# Mutating a nanobody against a Bacteroidota response regulatory domain

Our target is a response regulatory domain-containing protein from Bacteroidota.

Target sequence: MSIVQIIRVALIDDHDLLRGELCKCLESFGFQTIFEAENGKVALAKMEKCDTMPDVCILDVNMPVMNGIETAKFIKEKYPMIKILGFSINDDESDVLRMLQSGIDGYILKGADPDELKAALHVLYNGGRYFSPGVKEMAEQYFRDVH

Starting nanobody, numbered sequentially along the chain: DVQLVESGGGLVQAGGSLRLSCAASGFTVSSSNLYWGRQAPGKGREWVSGIYAQIGKTAYASSVKGRFTISRDNAKNTLYLQMNNLKPEDTALYYCVKAKGFLPPENFDNEEYAYWGQGTQVTVSS

Co-folded model of the target and the binder:
Amino acid sequence: MSIVQIIRVALIDDHDLLRGELCKCLESFGFQTIFEAENGKVALAKMEKCDTMPDVCILDVNMPVMNGIETAKFIKEKYPMIKILGFSINDDESDVLRMLQSGIDGYILKGADPDELKAALHVLYNGGRYFSPGVKEMAEQYFRDVH
Amino acid sequence: DVQLVESGGGLVQAGGSLRLSCAASGFTVSSSNLYWGRQAPGKGREWVSGIYAQIGKTAYASSVKGRFTISRDNAKNTLYLQMNNLKPEDTALYYCVKAKGFLPPENFDNEEYAYWGQGTQVTVSS
């Protein structure tokens, strides 16, 4: 019998109402939200208590207490199997480069169409990388230069 | 094409009321995150209120909470701002704003974040 594959996500973003909007949108696409967190410190605390780990973390770059760059680095060190999708207002080169150096698997703009986000999550789940068009050239250059 | 057309502004005495309207076209009001912003003379743009379609919630800046009410009429594809107990400091050009994706409304100073109407002037005399 066919079994629908459910991609599990975590939402790490400091904007409570928009994070709620995102959660509802992702559930309508068939994703399962394992947890939500308002910053990296809360996210890491919840990951220590999880029975079921997320497949992909959707991670805001700029957050109080513990930002997305610090959070991505910590997640990749402790939970290297978890994919990280950066989720940011803009494609500022400094933020993009620092997130890439932290080991993220993708970077998407918050202004993107929700269907782009859906596609990105599927790509990351399947072991690929995804970058919004405004980020893609920087990311491709980064991966060429580093290795 | 997304269009937002504000109306209902005017001159009103302190303590008075106005209702602003924002007629929308090119998208469906009921499924969109929508906001009212304002710009007082010589000041930057300020978020006033928002309506969040998926979670069904409204939010207000502390300066207007309890006095202003955001609402929508889905059949008319129109957003409203009911403004009660108006104060001179509410004097501003008021904008209807449609967010792109999941961009936060607090960064209204950049047109990359949202679609904007031309605005409607509200002037509150003391």
């Amino acid at each position: 019998m066919s079994i629908v594959q459910i991609i599990r996500v975590a939402l790490i973003d400091d904007h409570d109402l928009l994070r709620g909007e995102l959660c509802k949108c992702l559930e309508s696409f068939g994703f399962q939200t394992i947890f939500e967190a308002e910053n990296g410190k809360v996210a890491l605390a919840k990951m220590e208590k999880c029975d079921t780990m997320p497949d992909v973390c959707i991670l805001d770059v700029n957050m109080p207490v513990m930002n997305g760059i610090e959070t991505a680095k910590f997640i990749k060190e402790k939970y290297p199997m978890i994919k990280i999708l950066g989720f940011s207002i803009n494609d500022d080169e400094s933020d993009v480069l620092r997130m890439l150096q932290s080991g993220i698997d993708g970077y998407i703009l918050k202004g993107a169409d929700p269907d782009e986000l859906k596609a990105a999550l599927h790509v990351l789940y399947n072991g690929g990388r995804y970058f919004s068009p405004g980020v893609k050239e920087m990311a491709e250059q980064y991966f060429r230069d580093v290795h | 094409d997304v269009q937002l057309v504000e109306s209902g502004g005017g001159l009103v005495q302190a303590g008075g009321s106005l209702r602003l309207s924002c007629a929308a076209s090119g998208f469906t009001v009921s499924s969109s995150n929508l906001y009212w912003g304002r710009q007082a003379p010589g000041k930057g743009r300020e978020w006033v209120s928002g309506i969040y379609a998926q979670i069904g919630k409204t939010a207000y800046a502390s300066s207007v909470k309890g006095r202003f009410t955001i609402s929508r009429d889905n059949a008319k594809n129109t957003l409203y701002l009911q403004m009660n107990n108006l104060k001179p400091e509410d004097t501003a050009l008021y904008y209807c704003v449609k967010a792109k994706g999941f961009l936060p409304p607090e960064n209204f100073d950049n047109e990359e974040y949202a679609y904007w109407g031309q605005g409607t002037q509200v002037t509150v005399s003391s």

Every structure and binding effect here is a prediction; none comes from measurement.

## L103F + Y113R

We begin in the binder's CDR3, where L103 rests against target I89 and Y113 grazes it. With L103F + Y113R, the binder is predicted to hold the target more firmly, and this design becomes the incumbent. Both new residues meet I89 much as before, so the contacts don't explain the gain, and we can't credit either mutation alone.

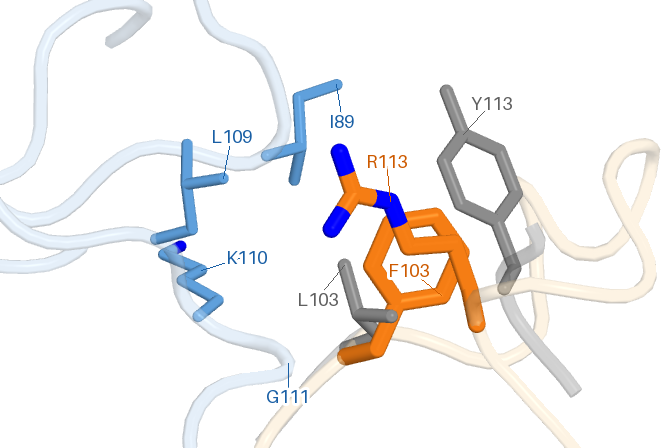
L103F + Y113R near target I89, K110 and G111, with old side chains gray, new ones orange and target residues blue. In every panel, a dashed line is a polar contact in that particular model; the text counts only contacts that most of the models share.

## I55L

In CDR2, I55 lies against target L17, G20 and E21, with a backbone hydrogen bond to E21. If I had to sum up the prediction for I55L, it'd be much worse. Leucine keeps those contacts and reaches target K24, so the cause isn't obvious. Perhaps isoleucine's branch near the backbone fits this helix better.

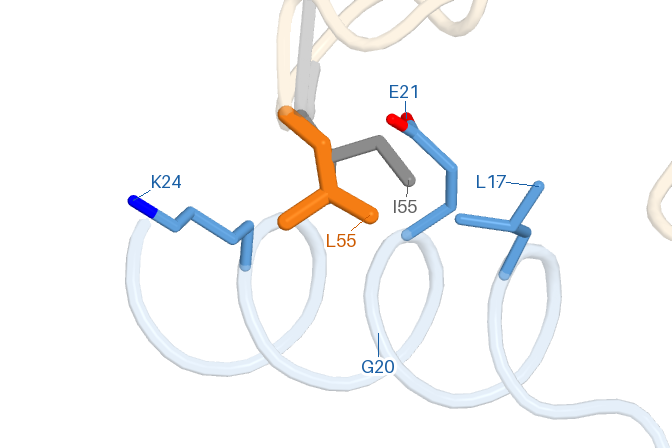
I55L beside target L17, G20, E21 and K24.

## F103I

Back in CDR3, the incumbent's F103 leans on target I89. F103I is predicted to improve binding, so we carry it forward. Isoleucine adds target K110 and G111, while binder P104 picks up target H15 and binder N107 picks up I89. Binder E106 loses a hydrogen bond to H15. My inference is that a smaller side chain lets the loop settle closer.

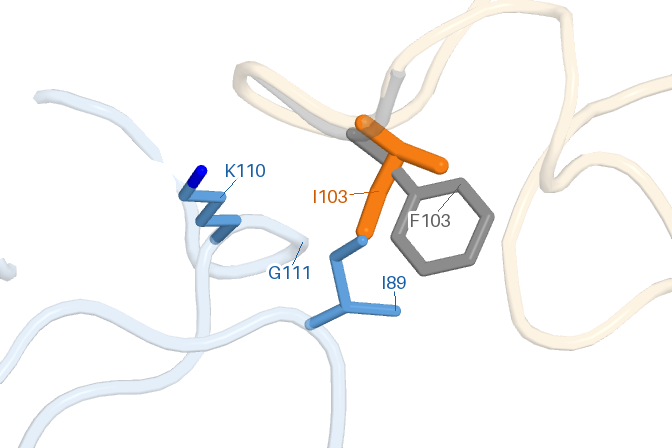
F103I beside target I89, K110 and G111.

## Q54W

Q54, in CDR2, touches target E21 and K24 and makes a backbone hydrogen bond to E21. Q54W is worth a look, because it impairs predicted binding. Tryptophan keeps those contacts and extends to target C25 and S28, and binder A53 and F102 gain contacts too. But binder K57 leaves target L17. A bulky ring may be a poor match for these charged neighbors.

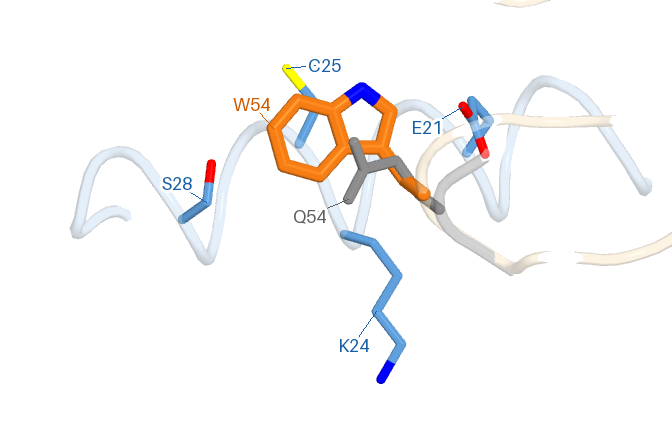
Q54W beside target E21, K24, C25 and S28.

## I55S + G101N

I55 covers target L17, G20, E21 and K24 in the incumbent, while G101, in CDR3, skims target K110, G111 and A112. In the I55S + G101N variant, the modelled interaction is greatly weakened. No reliable bound arrangement emerges. Serine gives up nonpolar surface and asparagine may constrain the loop; either could be responsible.

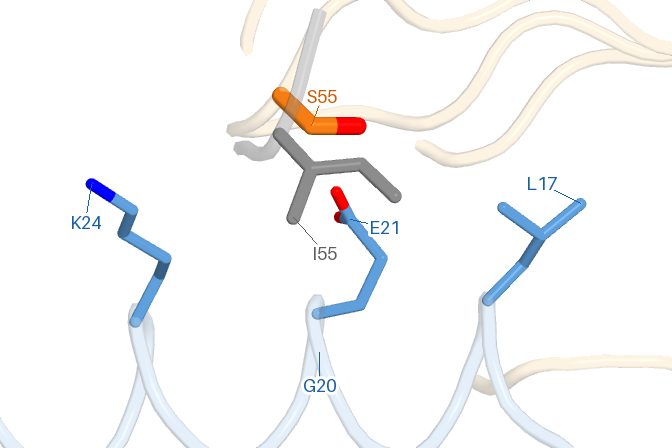
I55S by target L17, G20, E21 and K24, with the variant laid onto the earlier design's pose.

## Y52M + I55F

Now two CDR2 residues change: Y52, which sits on target L17, L18 and E21, and its helix-facing neighbor I55. Y52M + I55F sharply weakens predicted binding. Methionine misses L18, phenylalanine touches only target K24, and binder N33 loses E21. The replacements are hydrophobic, but their shapes apparently don't suit this surface.

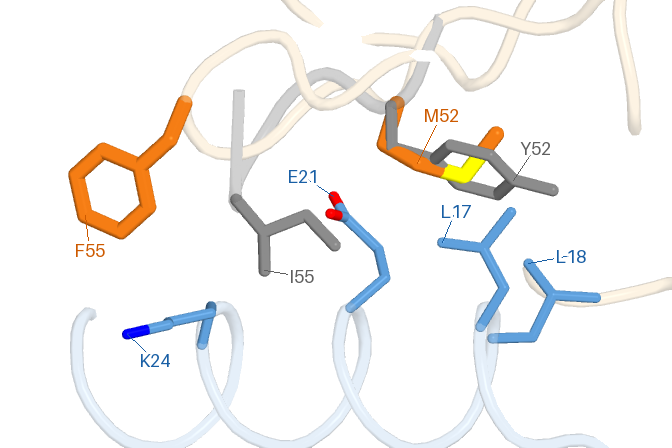
Y52M + I55F by target L17, L18, E21 and K24, with the old binder laid onto the new pose.

## Q54R + I103T

Here Q54 starts against target E21 and K24, and I103 against target I89, K110 and G111. With Q54R + I103T, the binder is expected to grip the target more firmly, giving us a new incumbent. Arginine forms a salt bridge with E21 and reaches target C25. Binder A53 gains a backbone hydrogen bond to E21, and binder F102 contacts target P114. Threonine only brushes target L18, K110 and G111. The charge pairing is a plausible explanation, though the mutations arrive together.

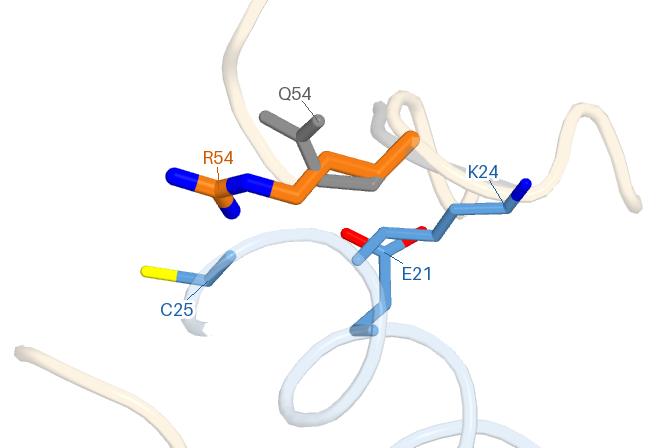
Q54R beside target E21, K24 and C25.

## R54D + R113S

R54 now pairs with target E21, and R113 lightly touches target I89 and N90. My verdict on the prediction for R54D + R113S is much worse. Aspartate puts a negative charge beside E21, binder A53 loses its hydrogen bond, and serine finds no lasting contact. Repulsion probably contributes, although we can't separate it from the change at 113.

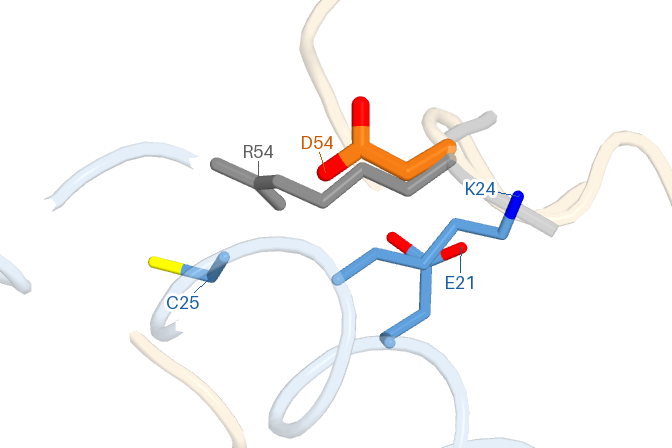
R54D beside target E21, K24 and C25.

## N33Y + P105L

N33, in CDR1, contacts target E21; P105, in CDR3, grazes target H15 and L18. N33Y + P105L is expected to impair binding severely. Tyrosine meets L18 instead of E21, and leucine has no stable partner. Binder T103 gains a hydrogen bond to the target's G111 backbone, but binder N107 loses target I89. Added bulk at 33 or the loss of proline's rigidity could be the cost.

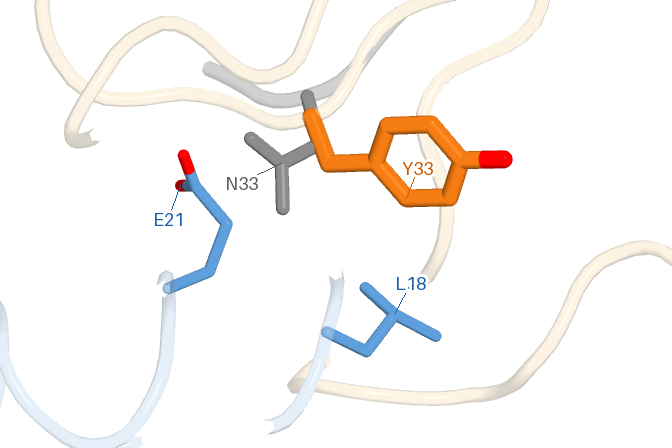
N33Y beside target L18 and E21.

## Y52H + K100R

Y52 spans target L17, L18 and E21, and K100, in CDR3, rests on target G111. Y52H + K100R deserves a look, because predicted binding falls steeply. The binder can't be placed with confidence. Histidine offers the leucines a smaller, more polar ring, while arginine keeps lysine's charge but changes its shape. Either might disturb the fit.

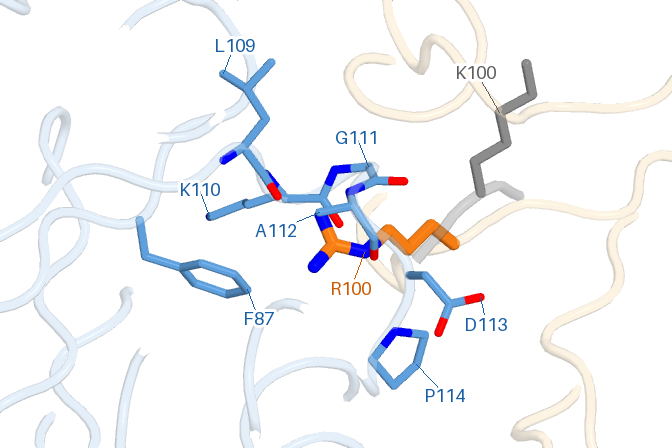
K100R near target K110, G111 and A112, with the variant laid onto the earlier design's pose.

## K57Y

K57, in CDR2, lies against target L17. In the K57Y variant, the computed interaction is far weaker. There's no dependable pose to inspect, so I can only suggest that lysine's flexible chain fits where a rigid ring doesn't.

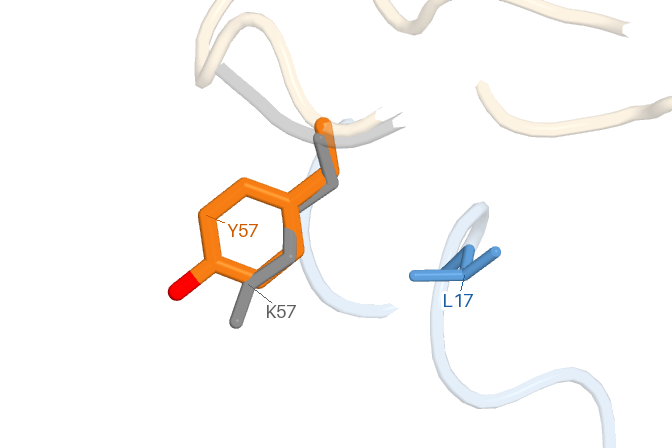
K57Y near target L17, with the variant laid onto the earlier design's pose.

## G101M

G101 makes only glancing contact with target K110, G111 and A112. G101M greatly weakens predicted binding. Methionine reaches target F87 and the stretch from G111 to P114, with a backbone hydrogen bond to G111, and binder R113 settles on target I89. But binder F102 loses P114 and its backbone hydrogen bond to K110. A side chain here seems to displace its neighbor, which could also apply to the earlier asparagine.

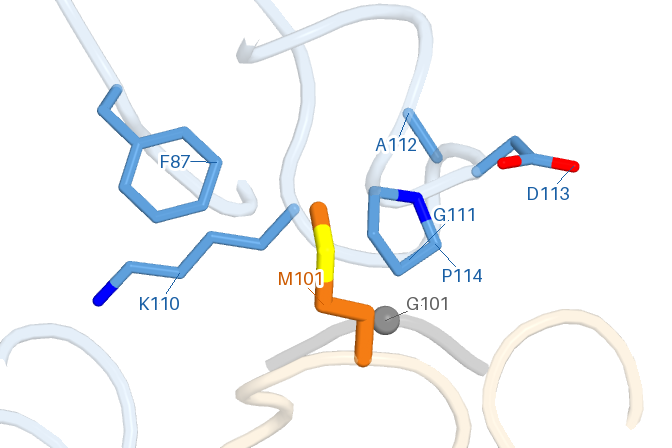
G101M among target F87, K110, G111, A112, D113 and P114.

## Y35F + K100L

Y35, in CDR1, just reaches target L18, while K100 contacts target G111. With Y35F + K100L, the modelled binder holds the target far less firmly. Leucine still meets G111, but phenylalanine has no steady partner, the binder shifts, and its N33 loses target E21. The missing hydroxyl or charge may have helped position the loops.

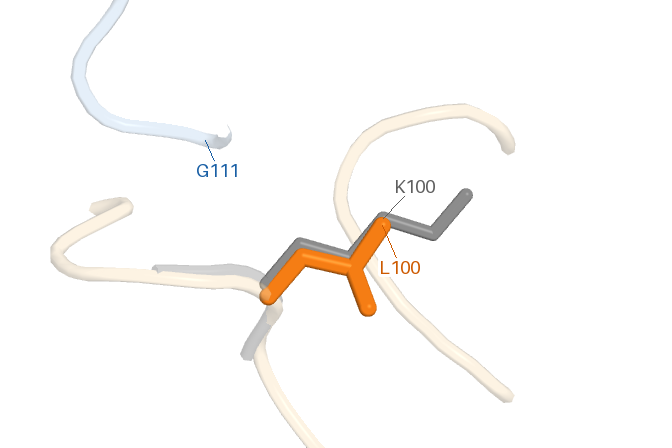
K100L beside target G111.

## R54F

R54 lies along target E21, K24 and C25, making its salt bridge with E21. Summed up briefly, the forecast for R54F is much worse. Phenylalanine keeps those neighbors and the backbone hydrogen bond, but the salt bridge goes, and binder K57 loses target L17. This single mutation is our cleanest suggestion that charge matters here.

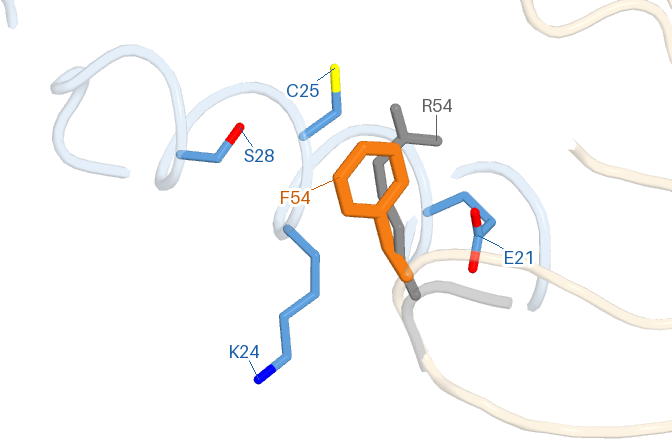
R54F beside target E21, K24, C25 and S28.

## R54Y + T103Q

We again change R54, the partner of target E21, along with T103, which brushes target L18, K110 and G111. R54Y + T103Q is predicted to impair binding a great deal. Glutamine lies against K110 and G111 and hydrogen-bonds to the target's I89 backbone, while tyrosine gives up the salt bridge. That loss fits the phenylalanine result, though glutamine may contribute.

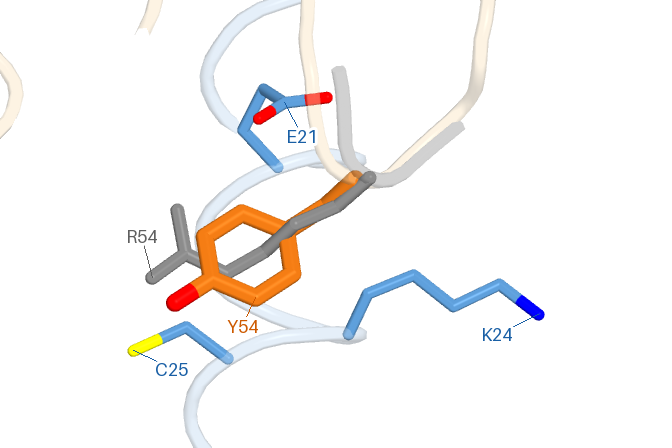
R54Y beside target E21, K24 and C25.

## F102Y

F102, in CDR3, nestles among target E21, L22, C25, F87 and P114, with a backbone hydrogen bond to target K110. F102Y is worth our attention, because it badly impairs predicted binding. No trustworthy pose results. Presumably this largely nonpolar pocket has no room or partner for the added hydroxyl.

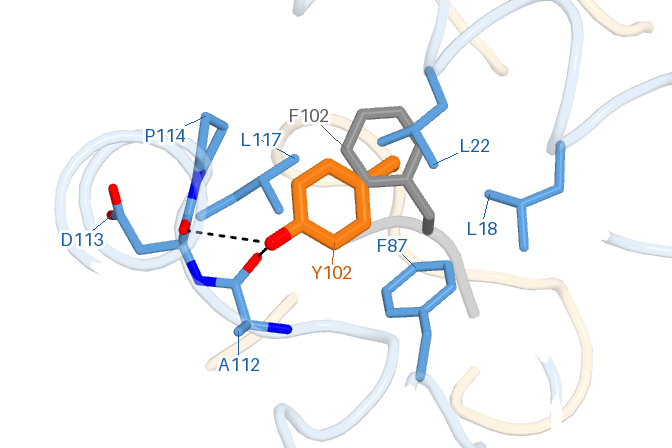
F102Y near target L18, L22, F87 and P114, with the variant laid onto the earlier design's pose.

## What this target wants

The best design comes from the Q54R + I103T step. Relative to the start, it carries Q54R + L103T + Y113R, and it is predicted to bind far better, with a confidently modelled interface.

Final sequence: DVQLVESGGGLVQAGGSLRLSCAASGFTVSSSNLYWGRQAPGKGREWVSGIYARIGKTAYASSVKGRFTISRDNAKNTLYLQMNNLKPEDTALYYCVKAKGFTPPENFDNEERAYWGQGTQVTVSS

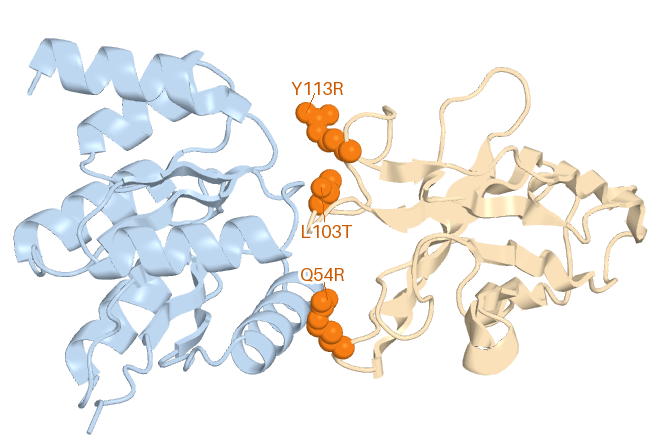
The final complex, with the target pale blue, the binder pale orange and side chains that differ from the start as orange spheres.

Along the target's helix, the predictions favor a binder that surrounds E21. That means arginine at 54 for the salt bridge, backbone hydrogen bonds from 53 to 55, and N33 alongside. For target L17 and L18, they favor tyrosine at 52, isoleucine at 55 and lysine at 57, although 33 and 52 change only in paired mutations.

In CDR3, they favor phenylalanine at 102 for the pocket lined by target L22, F87 and P114, with glycine before it and a compact residue at 103. Binder K100, P104 and N107 complete the contact with target G111, H15, L18 and I89.

They argue against rings or negative charge at binder position 54, bulk at 101 and a hydroxyl on the ring at 102. And extra contacts aren't enough: both Q54W and G101M touch more of the target, yet are predicted to bind less well.